# Designing a nanobody against a GFA family protein

The target was a GFA family protein from Pseudomonadota: MSQTPSSQTSTSHSLSGHCLCGKVGLKSTSGALHAEACHCGMCRKWSGGPYLSVAAGTEVSFTGEENISRFSSSEWGERGFCKHCGSHLFYFLKPTGQYMVAAGLLDQESQLEMDQQIFIDKKPAYYAFSNNTENLTEEEVFAKFAP

The starting nanobody, numbered sequentially along its chain, was: EVQLQASGGGLVQAGGSLRLSCAASGRTSIIALYAWFRQAPGKEREFVTAILSPRDWTSYTDSVKGRFTISRDNAKNTVYLEMNSLKPEDTAVYYCATASRFMPFFLGREKFYNYWGQGTQVTVSS

All structures and all gains or losses in binding described here were computed, and none was checked by experiment.

## CDR3 and the two ends of the target chain

The first candidate, R101Y+F105E in CDR3, was predicted to bind more tightly and became the working design. Binder R101 had only grazed target K144 and F145, whereas tyrosine rested against the F145 ring. Binder F105 had lain against target M1, W76 and F119, while glutamate merely brushed M1, S2 and W76. Elsewhere, binder R55 gained a hydrogen bond to the target's T96 backbone, and binder F102 reached target L93. Neither mutation could be credited alone.

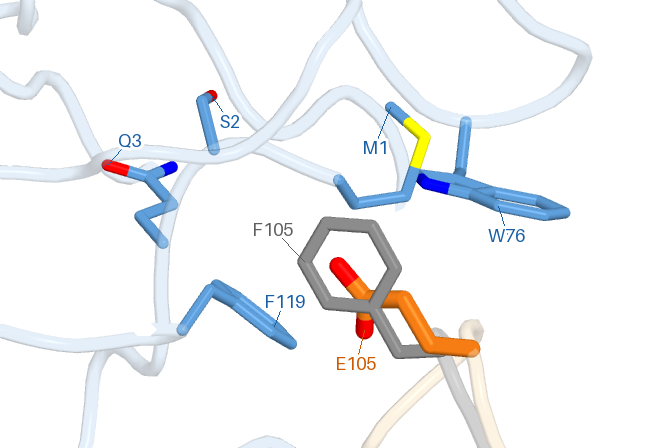
F105E beside target M1, S2, Q3, W76 and F119, with the old side chain in gray, the new one in orange and target residues in blue. Each close-up shows one of several predicted models, with close polar atoms joined by dashes; the text goes by what most predictions agree on, which may be fewer bonds.

M103R had a negative predicted effect and was dropped. Methionine had leaned on target F145, and arginine kept that contact while adding target Q3. However, binder R55 lost its packing and hydrogen bond with target P95. The cost may therefore have arisen away from the mutated position.

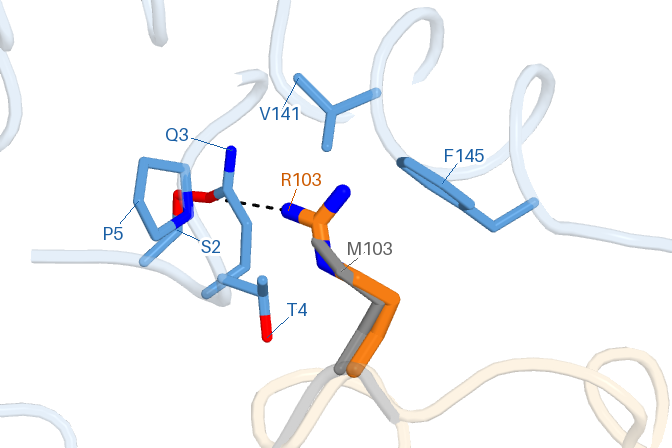
M103R with target S2, Q3, T4, P5, V141 and F145.

With N114L, the nanobody was predicted to bind more weakly, so asparagine stayed. Both side chains met target P147, and the greasier leucine found no new partner. Binder R55 lost its hydrogen bond to the target's T96 backbone, but the local contacts did not explain the decline.

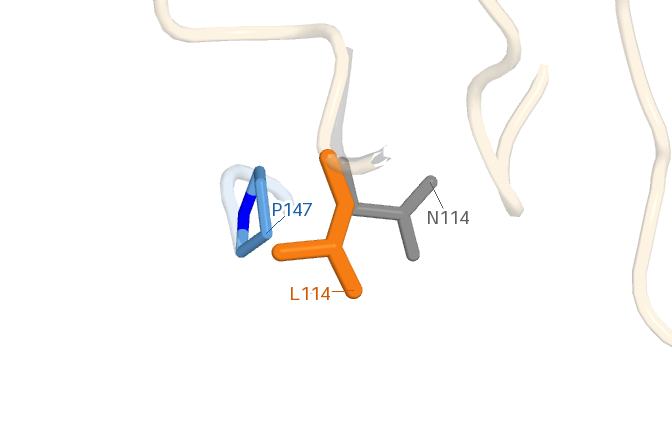
N114L next to target P147.

F106D was far less likely to bind, by the model, and was discarded. The phenylalanine had covered V141 and F142 on a target helix; with aspartate, no reliable bound arrangement emerged. A short, charged side chain probably could not replace a ring on this hydrophobic patch, especially near the target's acidic E138.

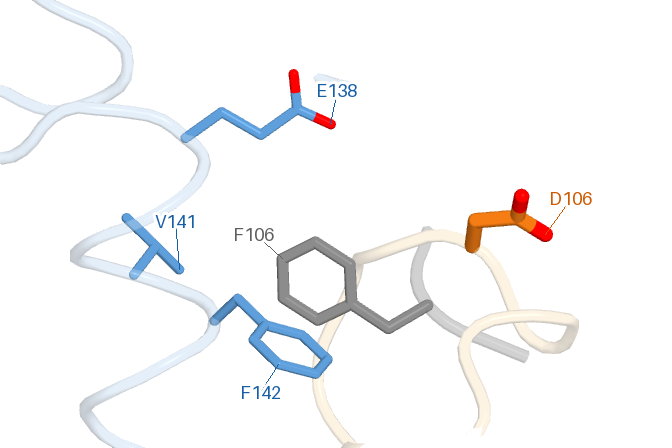
F106D laid onto the earlier design's pose, with target E138, V141 and F142.

## CDR2, CDR3 and the surfaces around target P95 and F145

L52V+Y101N was predicted to be helpful, and both mutations entered the working design. In CDR2, valine preserved leucine's contact with target P95. Asparagine stayed against target F145, as tyrosine had, and added a hydrogen bond to its backbone. Binder F112 also reached target A146, although binder R55 lost its hold on target P95 and T96. The new hydrogen bond was a plausible benefit, but the paired mutations left the credit uncertain.

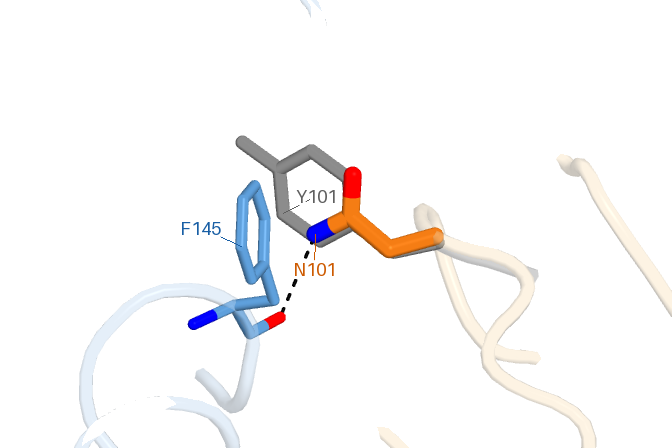
Y101N beside target F145.

The model judged M103T less likely to bind, and methionine was retained. Threonine touched target Q3 instead of F145, and binder R109 lost its salt bridge to target E138. This short, branched side chain apparently lacked the length to reach the aromatic ring.

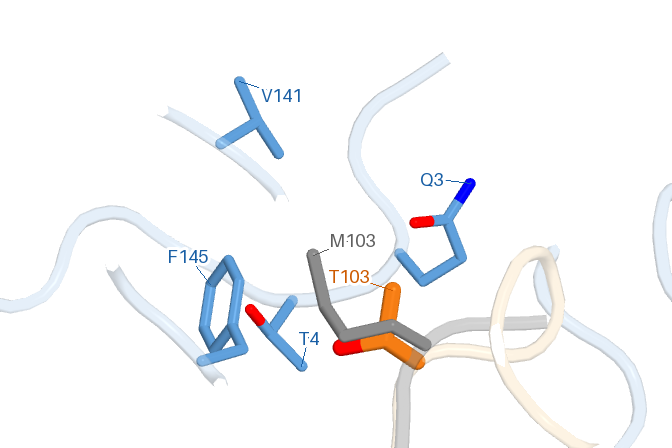
M103T with target Q3, T4, V141 and F145.

E105Q was predicted to be harmless but brought no gain, leaving the working design unchanged. Glutamate had skimmed target M1, S2, Q3 and F119, and glutamine made similarly faint contact with Q3, F119 and E138. The negative charge seemed dispensable at this loosely engaged position.

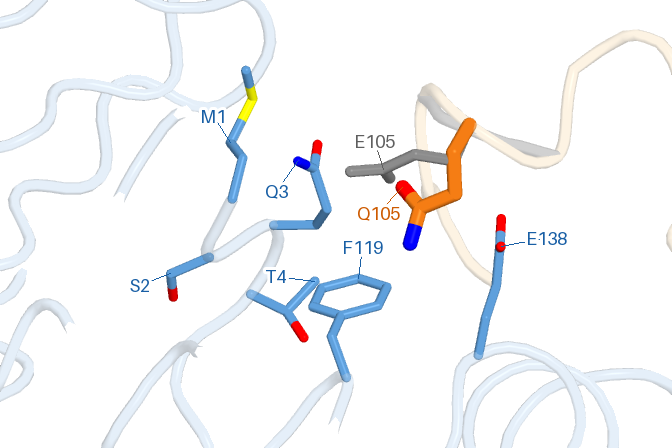
E105Q among target M1, S2, Q3, T4, F119 and E138.

N101R, which restored the starting residue, was predicted to weaken binding and was rejected. Arginine still lay against target F145 but lacked asparagine's hydrogen bond to the backbone. Because this mutation came alone, it supported the inference that a compact, well-placed amide offered more here than a long, charged chain.

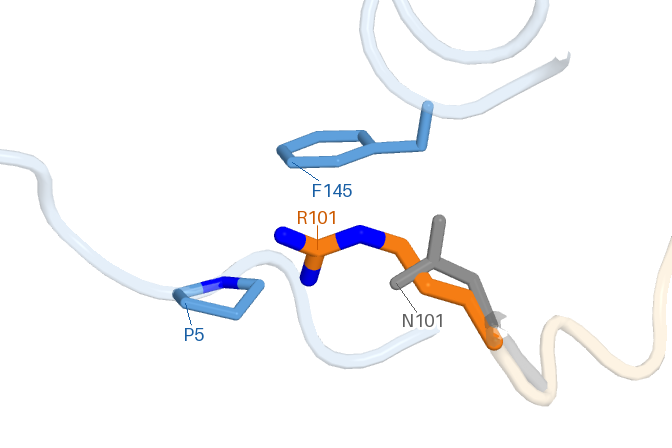
N101R near target P5 and F145.

For F102V the predicted effect was positive, and it was carried forward. Phenylalanine had spread over target L93, P95 and T96. Valine kept only T96 of these, but its backbone formed a hydrogen bond to target Q3. Binder W57 gained target K94 and binder E105 settled against target W76, while binder F112 left target A146. Removing bulk may have let the neighboring residues seat better.

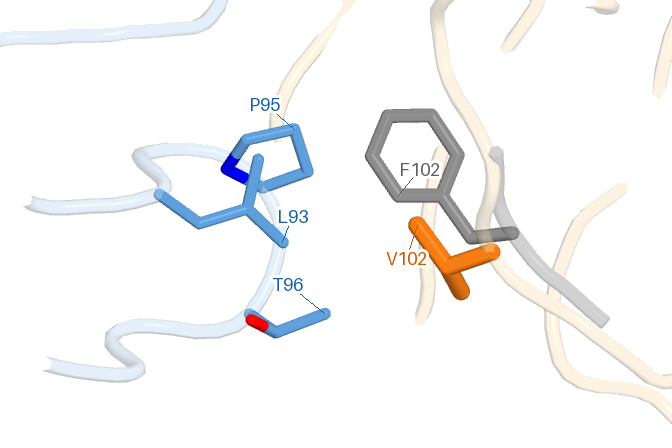
F102V with target L93, P95 and T96.

W57R, in CDR2, was predicted to be very harmful and was not kept. Tryptophan had spanned target E75, W76, K94 and P95, and with arginine the model could not place the nanobody with confidence. Arginine might in principle pair with target E75, but the broad indole ring was probably needed to bridge these two target loops.

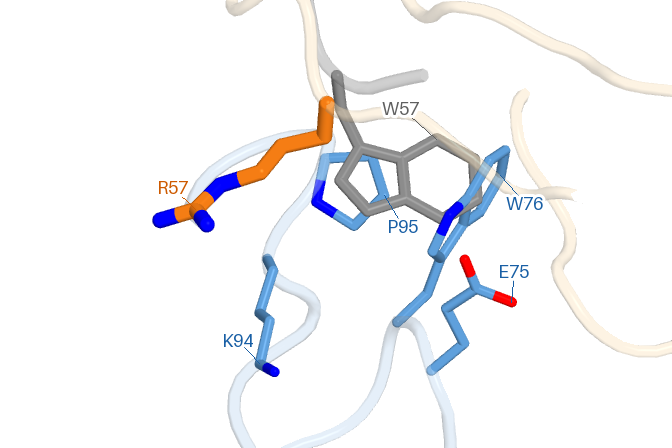
W57R with target E75, W76, K94 and P95.

## CDR3 along the target helix

Much weaker binding was predicted for R109S+Y113W, so neither mutation was adopted. Arginine had formed salt bridges with target E138 and E139 while lying against F142; serine kept only the F142 contact. Tryptophan, like the tyrosine it replaced, hardly reached target P147, and binder V102 picked up target P95. Losing the charge pairing was the likelier cause, though the two mutations were not separated.

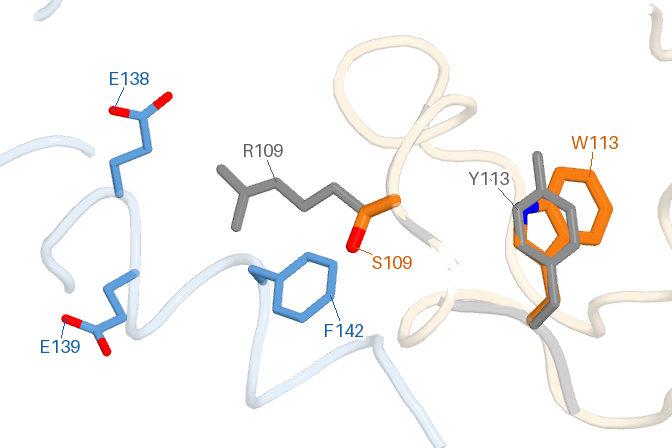
R109S+Y113W, shown with target E138, E139 and F142.

K111G left predicted binding about the same, and lysine remained. Its side chain had rested on target F142, whereas glycine made only glancing contact with F142, A146 and P147. Removing a whole side chain at so little cost suggested that this contact was peripheral.

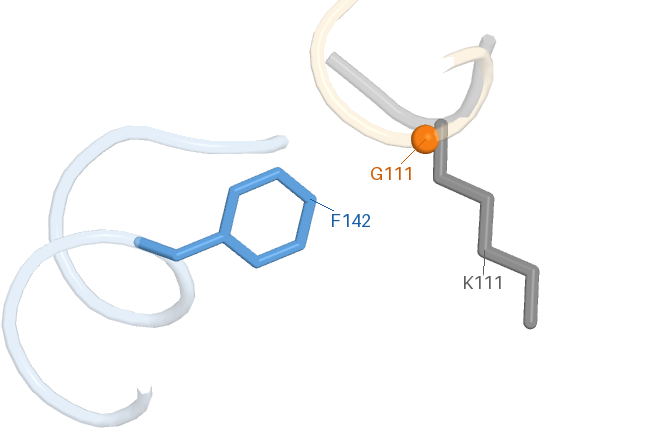
K111G beside target F142.

M103R, tried again on the updated working design, had a neutral predicted effect and was not adopted. Like methionine, arginine lay against target F145, presumably using its long aliphatic stem. This time no other contacts were lost; the R55 contacts with target P95 had already gone with L52V+Y101N. The same mutation could thus fare differently as its surroundings changed.

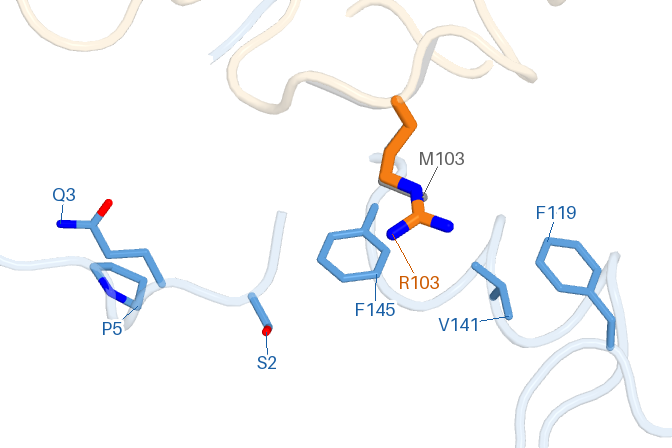
M103R with target S2, Q3, P5, F119, V141 and F145.

F106N+N114V was much less likely to bind, according to the model, and was set aside. Binder F106 had contacted target E138, V141 and F142, but asparagine reached only F142, and binder R109 lost its salt bridge to E138. Valine simply preserved the contact of binder N114 with target P147. Together with F106D, this pointed to the missing ring, although N114V may have contributed.

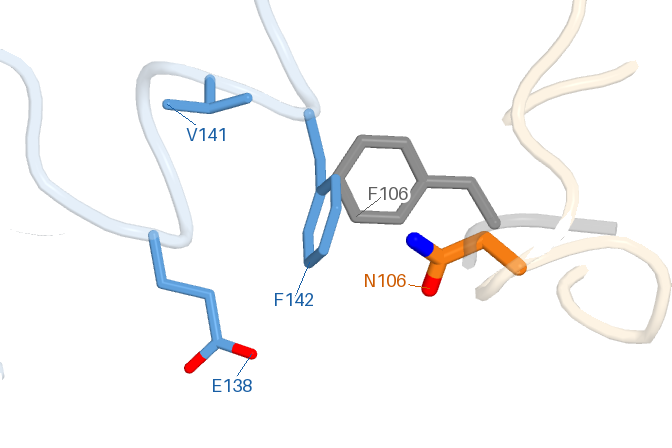
F106N with target E138, V141 and F142.

The predicted effect of E105P+F106N was strongly negative, and the working design stood. Binder E105, by now hydrogen-bonded to target S2, had nestled against S2 and W76; proline touched W76 and F142 instead. Asparagine again kept only target F142 of phenylalanine's partners. Binder M103 gained target F142 and binder F112 gained A146, but the N101 bond to target F145, the R109 bridge to E138 and the K111 contact with F142 all disappeared. Proline may have distorted the loop, yet every candidate lacking F106 had suffered a large predicted loss.

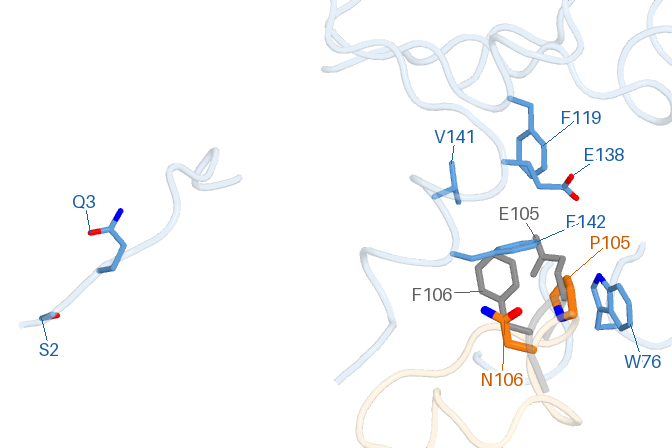
E105P+F106N with target S2, Q3, W76, F119, E138, V141 and F142.

S100R+L107M made no clear difference to predicted binding and was left out. Neither CDR3 position held a lasting contact with the target before or after mutation, which probably explained the indifference.

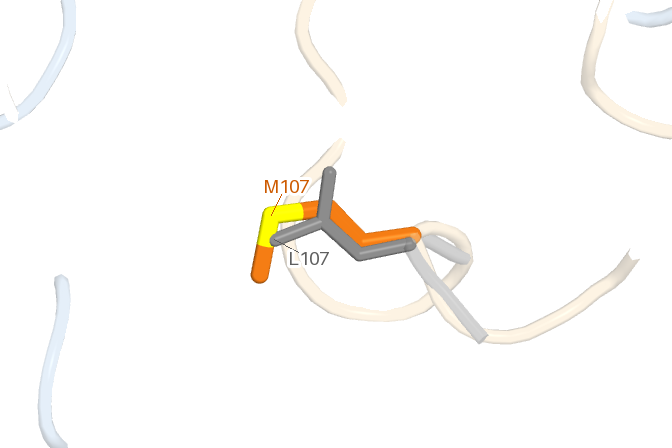
L107M, with no target residue close enough to be drawn.

## The resulting interface

The best design overall was the one reached with F102V: EVQLQASGGGLVQAGGSLRLSCAASGRTSIIALYAWFRQAPGKEREFVTAIVSPRDWTSYTDSVKGRFTISRDNAKNTVYLEMNSLKPEDTAVYYCATASNVMPEFLGREKFYNYWGQGTQVTVSS

It differed from the start by L52V, R101N, F102V and F105E. It was predicted to bind far more tightly, and its interface was modelled with confidence.

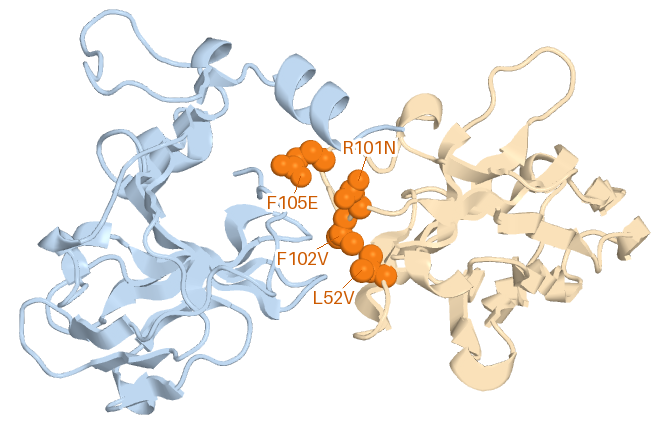
The whole final complex, with the target in pale blue, the binder in pale orange and side chains that differ from the start as orange spheres.

The predictions favored a binder that held two neighboring surfaces. Across the target's E75–W76 and K94–P95 loops, they called for a broad aromatic side chain at binder position 57. Around it, binder V52 met target P95, S59 hydrogen-bonded to E75, R55 bonded to the K94 backbone and P104 lay against W76 and L93. On the target helix, they favored a hydrophobic ring at binder 106 over V141 and F142 and, less directly established, arginine at 109 to pair with E138 and E139.

Beside target F145, the model preferred a compact hydrogen-bonding side chain at binder 101 and a long one, such as methionine, at 103. Valine suited 102 better than phenylalanine, while 105 accepted glutamate or glutamine and 111 tolerated losing its side chain. The predictions argued against a short side chain at 103 or greasy replacements for N114, and most strongly against exchanging W57 or F106 for charged or polar residues or giving up the R109 salt bridges.